User: The target is a bacterial ABM domain-containing protein: MYKQLFLLHKSEDDKALSHFKENIIAHLSELSEKKINLAKVESNLLLDQKYSYFCEIVFDSKDKMNELMNSKTGKQLTKDLMDFHKLITVISINYDIEE

The starting design is a 79-residue minibinder: MSREEFRRETARLLRGVLAEARRRGDDDLAEVLEEVLEGLRSDAILDEAAANLDNPGNISVYEILQIVMARLRAKRARR

Predicted structure:
Amino acid sequence: MYKQLFLLHKSEDDKALSHFKENIIAHLSELSEKKINLAKVESNLLLDQKYSYFCEIVFDSKDKMNELMNSKTGKQLTKDLMDFHKLITVISINYDIEE
Amino acid sequence: MSREEFRRETARLLRGVLAEARRRGDDDLAEVLEEVLEGLRSDAILDEAAANLDNPGNISVYEILQIVMARLRAKRARR
Repeated sequence: MYKQLFLLHKSEDDKALSHFKENIIAHLSELSEKKINLAKVESNLLLDQKYSYFCEIVFDSKDKMNELMNSKTGKQLTKDLMDFHKLITVISINYDIEE
Repeated sequence: MSREEFRRETARLLRGVLAEARRRGDDDLAEVLEEVLEGLRSDAILDEAAANLDNPGNISVYEILQIVMARLRAKRARR
């Protein structure tokens, strides 16, 4: 299992959330063919934190994620992430660890 | 998709992002994209992307995005 977490930064730009929904969440929904839920970030227990909103997507594997990212929708998402790089954090998580 | 086809499509994508970055005045991103585009003309960028994969034939634009963002972070750290 391979997961990506998308965190929108806190900002004074009142259009940041609508952009996140319309460009990031909408394309993730298309990519996965599933509803992607928006969540509000309440706190970071141990550190100051800069995030306001959150969503996540799950892939069966890193290979599957790479296949989907080469689609038309995946390429559009990649452009959006580069354009929006100052206001978003993407964390990739691989659950397939051996220990 | 062949490696040459992927190279061409990736270059097209990055040139579009570069044009937008220049228009917005995002000079750091523009400089990084120029470097990555140059390295994409050879095998340098594709080999870097493949090094992170169990299946090197499964390179995607996401691996290219990771390279771009890593270089952008490194550029900002040097300031």

Where do they meet?

Expert: Mostly along target helices spanning K62 to K86. The binder's helix 1 lies against target K75, T78, K79, M82 and D83, while its helix 4 covers a largely nonpolar patch including target M65, M69, L81 and M82. Binder loops hydrogen-bond to target D63, N66, N70 and H85. All structures and outcomes here come from prediction rather than measurement.

User: In the first round, does the binder bind the target better with E20R?

Expert: Yes, it is predicted to bind better. Binder E20, in helix 1, only grazes target D83, and both are negatively charged. Arginine reverses that charge, rests against D83 and forms a salt bridge with it, which probably explains the gain. This variant becomes the current lead.

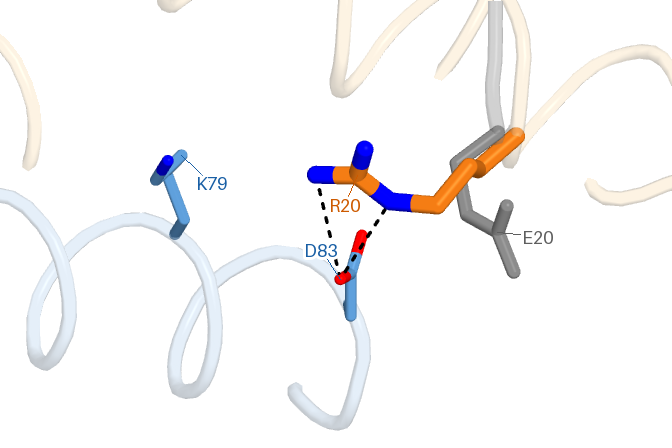
E20R is shown with target K79 and D83, with the old side chain gray, the new one orange and target residues blue. These views use one predicted model apiece and draw its polar contacts as dashes; the description keeps to bonds found in a majority of the models.

User: Can you tell me whether L13I improves affinity?

Expert: No, predicted affinity is steady. Leucine and isoleucine at this helix 1 position both lie against target K75 and K79. Either branched shape seems to suit the hydrocarbon stems of those lysines. The current lead keeps L13.

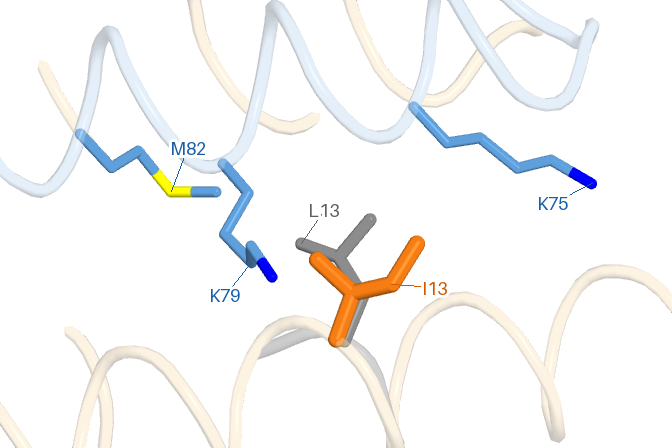
L13I is shown with target K75, K79 and M82.

User: Would R20Y, R24Y and L53P together hurt how the binder sticks?

Expert: Yes, they are predicted to hurt badly. In the current lead, both helix 1 arginines form salt bridges with target D83, while loop residue L53 brushes target K62 and N66. The variant cannot be placed reliably, so its contacts are unknown. Losing both positive charges could matter, as could proline's constraint on the loop. None of these changes is kept.

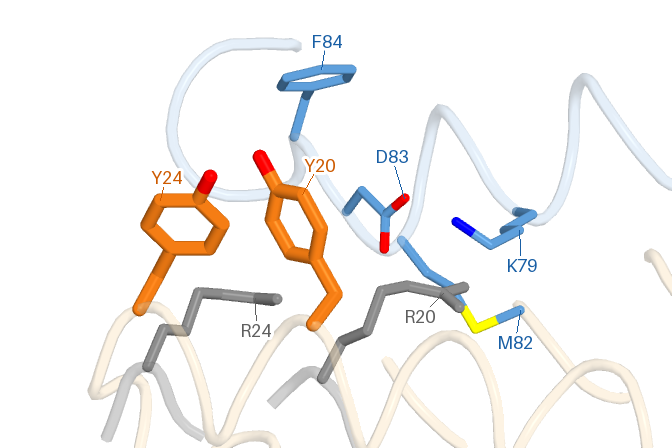
R20Y and R24Y are shown with target K79, M82, D83 and F84.

User: Does the N58S variant bind more tightly than the current lead?

Expert: No, it is expected to bind about as tightly. Binder N58, in a loop, hydrogen-bonds to the side chain and backbone of target D63. The shorter serine hardly reaches target D63 or N66, suggesting those bonds add little, perhaps because water can replace them. N58 stays.

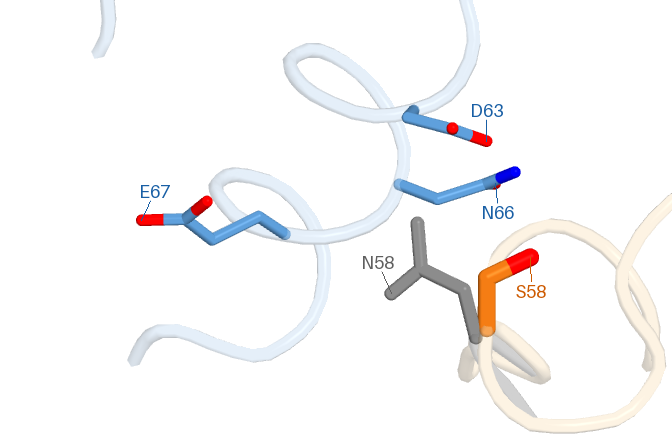
N58S is shown with target D63, N66 and E67.

User: What does V68A do to affinity?

Expert: It reduces predicted affinity. Binder V68, in helix 4, has only glancing contact with target M82, and alanine has no lasting target contact. So small a loss hardly explains the result, though valine may also support the binder's own packing. V68 stays.

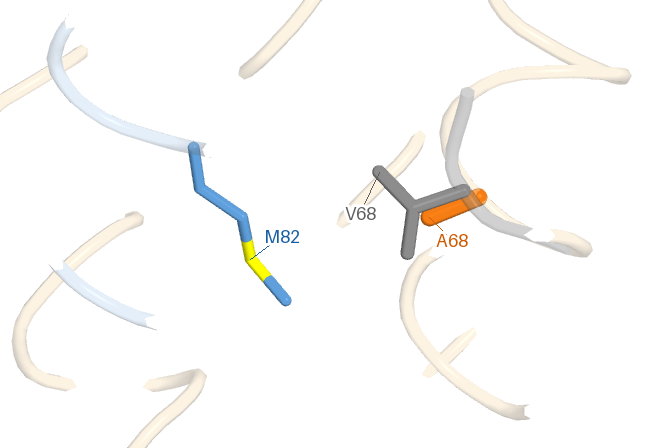
V68A is shown with target M82.

User: Can L29F be regarded as beneficial for engaging the target?

Expert: No, it is predicted to be detrimental. Binder L29, in helix 2, skims target M82 and H85, and phenylalanine presses against both. However, binder V17 loses contact with target K79, binder L72 with target H85, and binder R24 loses its salt bridge to target D83. The bulky ring may gain its place at its neighbours' expense. L29 stays.

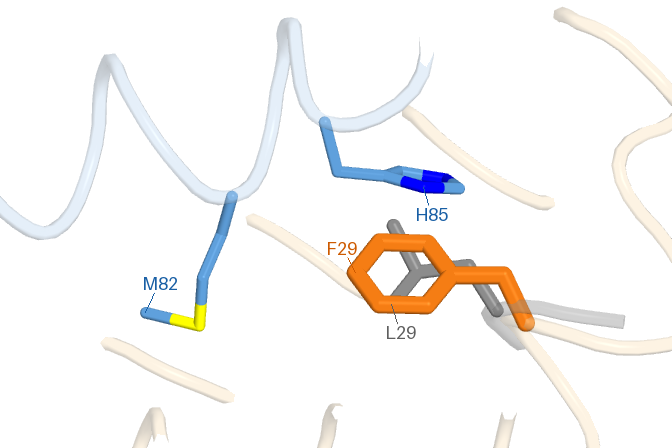
L29F is shown with target M82 and H85.

User: Does the binder bind better with D26Q?

Expert: No, the prediction is far worse. Binder D26, in the loop after helix 1, hydrogen-bonds to target H85. Glutamine, longer and neutral, loses that bond and only brushes target D83 and H85, although binder L29 now settles against H85. Aspartate's reach, charge or both may matter, and D26 stays.

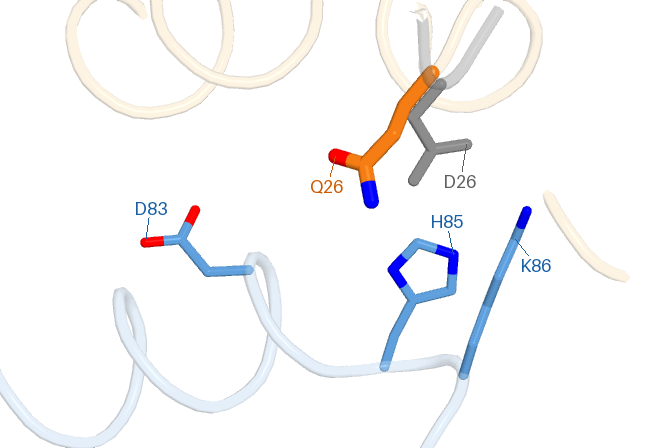
D26Q is shown with target D83, H85 and K86.

User: Would R24Y alone hurt binding?

Expert: No, it is predicted to have no real effect. Binder R24 lies against target D83, forming a salt bridge and a hydrogen bond to its backbone. Tyrosine makes no persistent target contact, and some hydrogen bonds elsewhere disappear. Possibly in compensation, binder D26 and L29 nestle against target H85, and D26 gains a salt bridge with target K86. The current lead keeps R24.

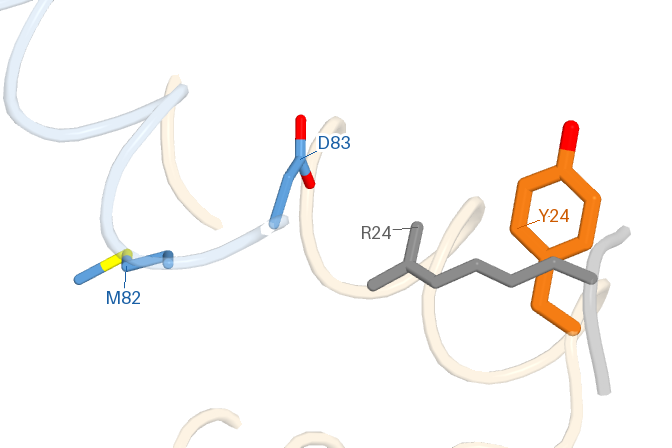
R24Y is shown with target M82 and D83.

User: Does the R24E variant bind more tightly than the current lead?

Expert: No, it is modelled as binding far less tightly. Glutamate gives up the contacts with target D83, and contacts shift elsewhere: binder V17 leaves target K79, while binder L53 meets target D63 and N66. Since tyrosine is tolerated, losing arginine seems an insufficient explanation. A negative charge near D83 is the likelier problem. R24 stays.

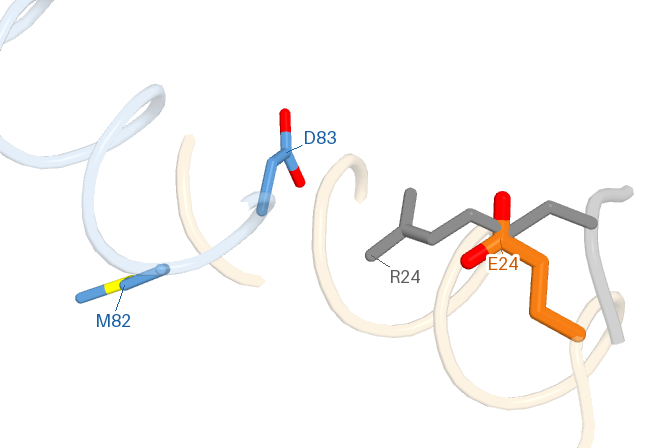
R24E is shown with target M82 and D83.

User: What does D26E do to affinity?

Expert: It sharply reduces predicted affinity. Glutamate keeps both the charge and the hydrogen bond to target H85, but binder R20 ends up near the like-charged target K79, and binder Y62 no longer packs against target Q4. Taken with D26Q, this suggests that the loop needs aspartate's short reach, and that charge alone is not enough. D26 stays.

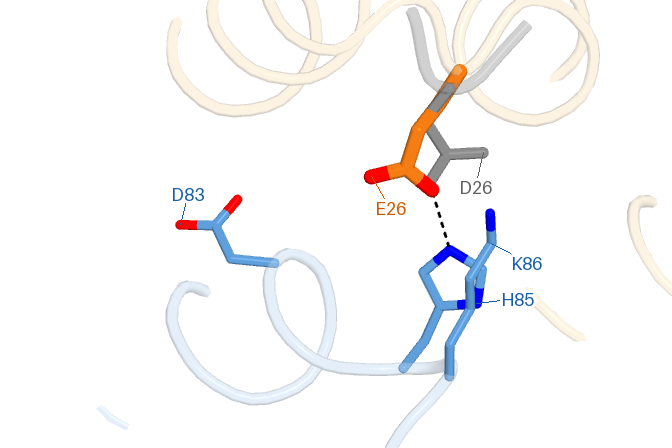
D26E is shown with target D83, H85 and K86.

User: Can a round combining Y62W, E63T and R76L be regarded as beneficial?

Expert: Yes, it is predicted to be beneficial. All three sit in helix 4. Binder Y62 hydrogen-bonds to target Q4 and S92 and lies against target Q4, M65 and M69. Tryptophan loses the bonds but extends that packing to target F6, L81 and V90. Binder T63 loses glutamate's hydrogen bond to target N66, and binder L76 loses arginine's to target H85.

A larger ring filling a nonpolar pocket is a plausible explanation, but no change is isolated here. All three enter the current lead.

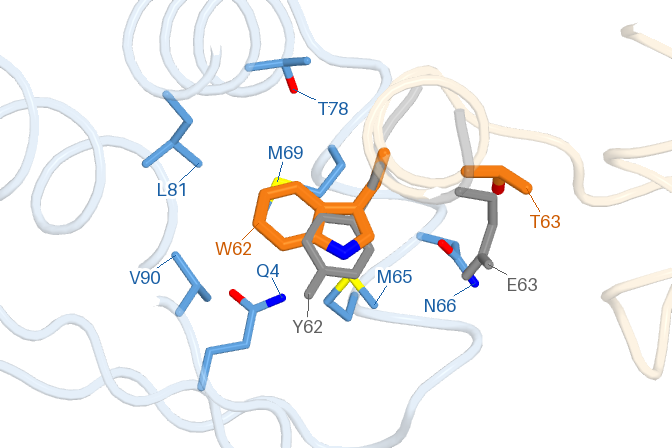
Y62W and E63T are shown with target Q4, M65, N66, M69, T78, L81 and V90.

User: Can you tell me whether W62Q improves affinity?

Expert: No, computed affinity drops. Glutamine hydrogen-bonds to target Q4 and still meets target M65 and M69, but no longer reaches F6, L81 or V90. This pocket appears to value broad nonpolar contact over a polar bond, although the round does not compare tryptophan with tyrosine. W62 stays.

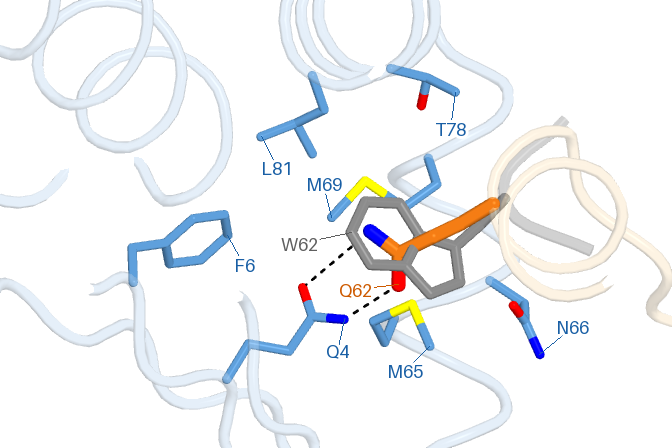
W62Q is shown with target Q4, F6, M65, N66, M69, T78 and L81.

User: Would V17A, R24G and S60A hurt how the binder sticks?

Expert: Yes, they are predicted to hurt severely. Binder V17, in helix 1, rests on target K79 and M82, binder R24 pairs with target D83, and binder S60, in a loop, hydrogen-bonds to target N66. The smaller replacements lack the groups making those contacts, and glycine may loosen the helix. No dependable bound arrangement emerges, so the cause is uncertain. The current lead stands.

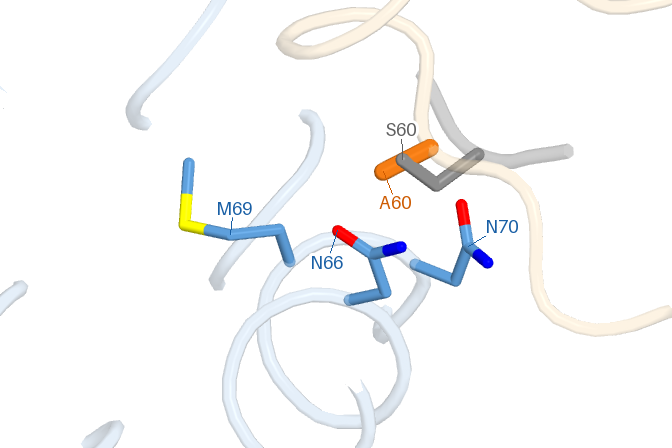
S60A is shown with target N66, M69 and N70.

User: Does the variant with R20K, D26H and N58R bind more tightly than the current lead?

Expert: No, it is predicted to bind much less tightly. Binder K20 preserves the salt bridge to target D83, though binder R24 loses its own. Binder H26 touches target H85 without aspartate's hydrogen bond. Binder N58 makes only faint contact in the current lead, whereas arginine meets target D63 and forms a salt bridge with target E67. Earlier rounds make losing D26 a suspect, but the effects cannot be separated. None is kept.

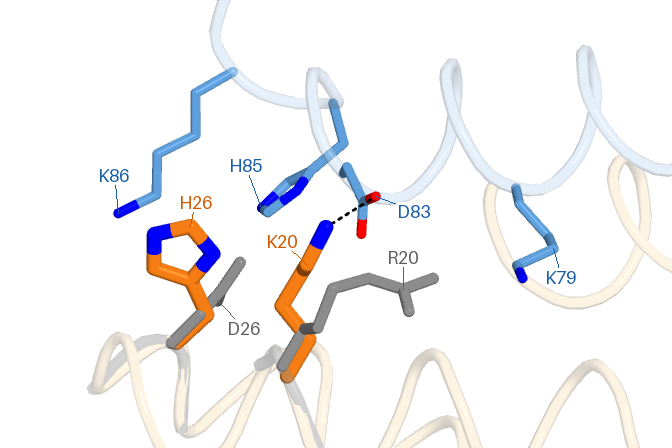
R20K and D26H are shown with target K79, D83, H85 and K86.

User: What do D26T, S60H and L72Y do to affinity?

Expert: They greatly reduce predicted affinity. In the current lead, binder D26 and helix 4 residue L72 both engage target H85, and binder S60 bonds to target N66. The variant's placement is too uncertain to read contacts from. Removing aspartate or crowding the interface with larger rings could each contribute. The current lead stands.

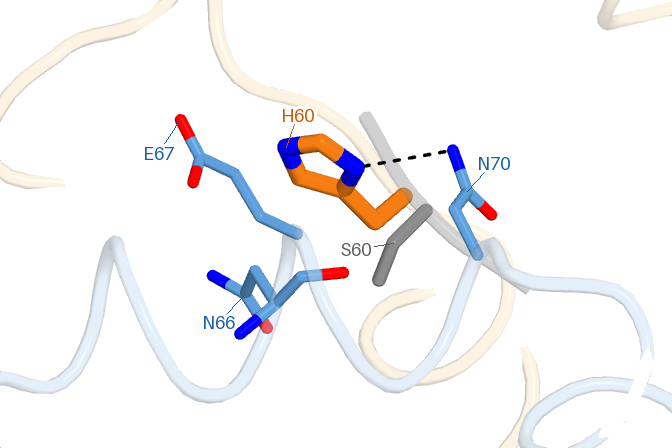
S60H is shown with target N66, E67 and N70.

User: Can L65R be regarded as beneficial for engaging the target?

Expert: Yes, the prediction is that it helps. Binder L65, in helix 4, lies against target T78, L81 and M82, and arginine keeps those contacts, presumably through its long hydrocarbon stem. Binder R20 gains packing against target K79, binder W62 reaches target T78, and binder T63 hydrogen-bonds to target N66, while binder R24 loses its salt bridge. R65 forms no salt bridge with the target, so the benefit may come from these surrounding adjustments. L65R joins the current lead.

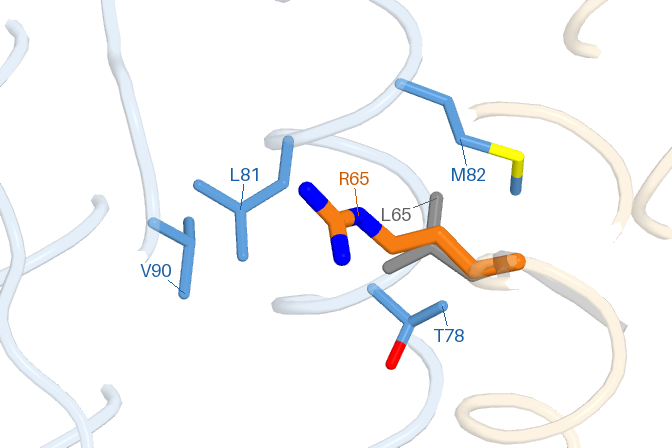
L65R is shown with target T78, L81, M82 and V90.

User: Which design is best overall?

Expert: The one carrying E20R, Y62W, E63T, L65R and R76L: MSREEFRRETARLLRGVLARARRRGDDDLAEVLEEVLEGLRSDAILDEAAANLDNPGNISVWTIRQIVMARLRAKLARR

It is predicted to bind far better than the start, and its interface is modelled with confidence.

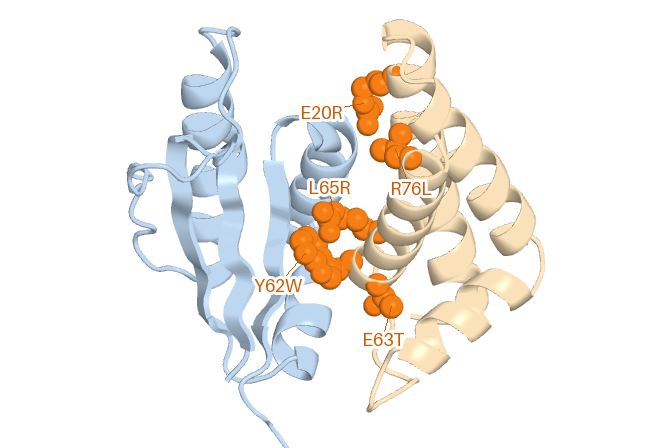
The whole final complex is shown with the target pale blue, the binder pale orange and side chains that differ from the start as orange spheres.

User: What does this target want from a binder?

Expert: The predictions favor a well-packed centre with carefully fitted polar edges. At binder position 62, they favor a large aromatic side chain against target M65, M69, L81 and V90. At position 65, arginine does better than leucine across target T78, L81 and M82. Nonpolar binder residues L13, L14, V17, V61 and V68 cover the stretch from target K75 to M82.

At one edge, the predictions favor arginine at binder position 20, facing target D83, and a short aspartate at 26, facing target H85. At the other, binder residues 58 to 61 and T63 supply hydrogen bonds to target D63, N66 and N70. Individually, binder L13I, R24Y and N58S appear tolerated.

The predictions disfavor glutamate at binder positions 20 and 24, longer side chains at 26, phenylalanine at 29, glutamine in place of W62, and trimming V68 to alanine.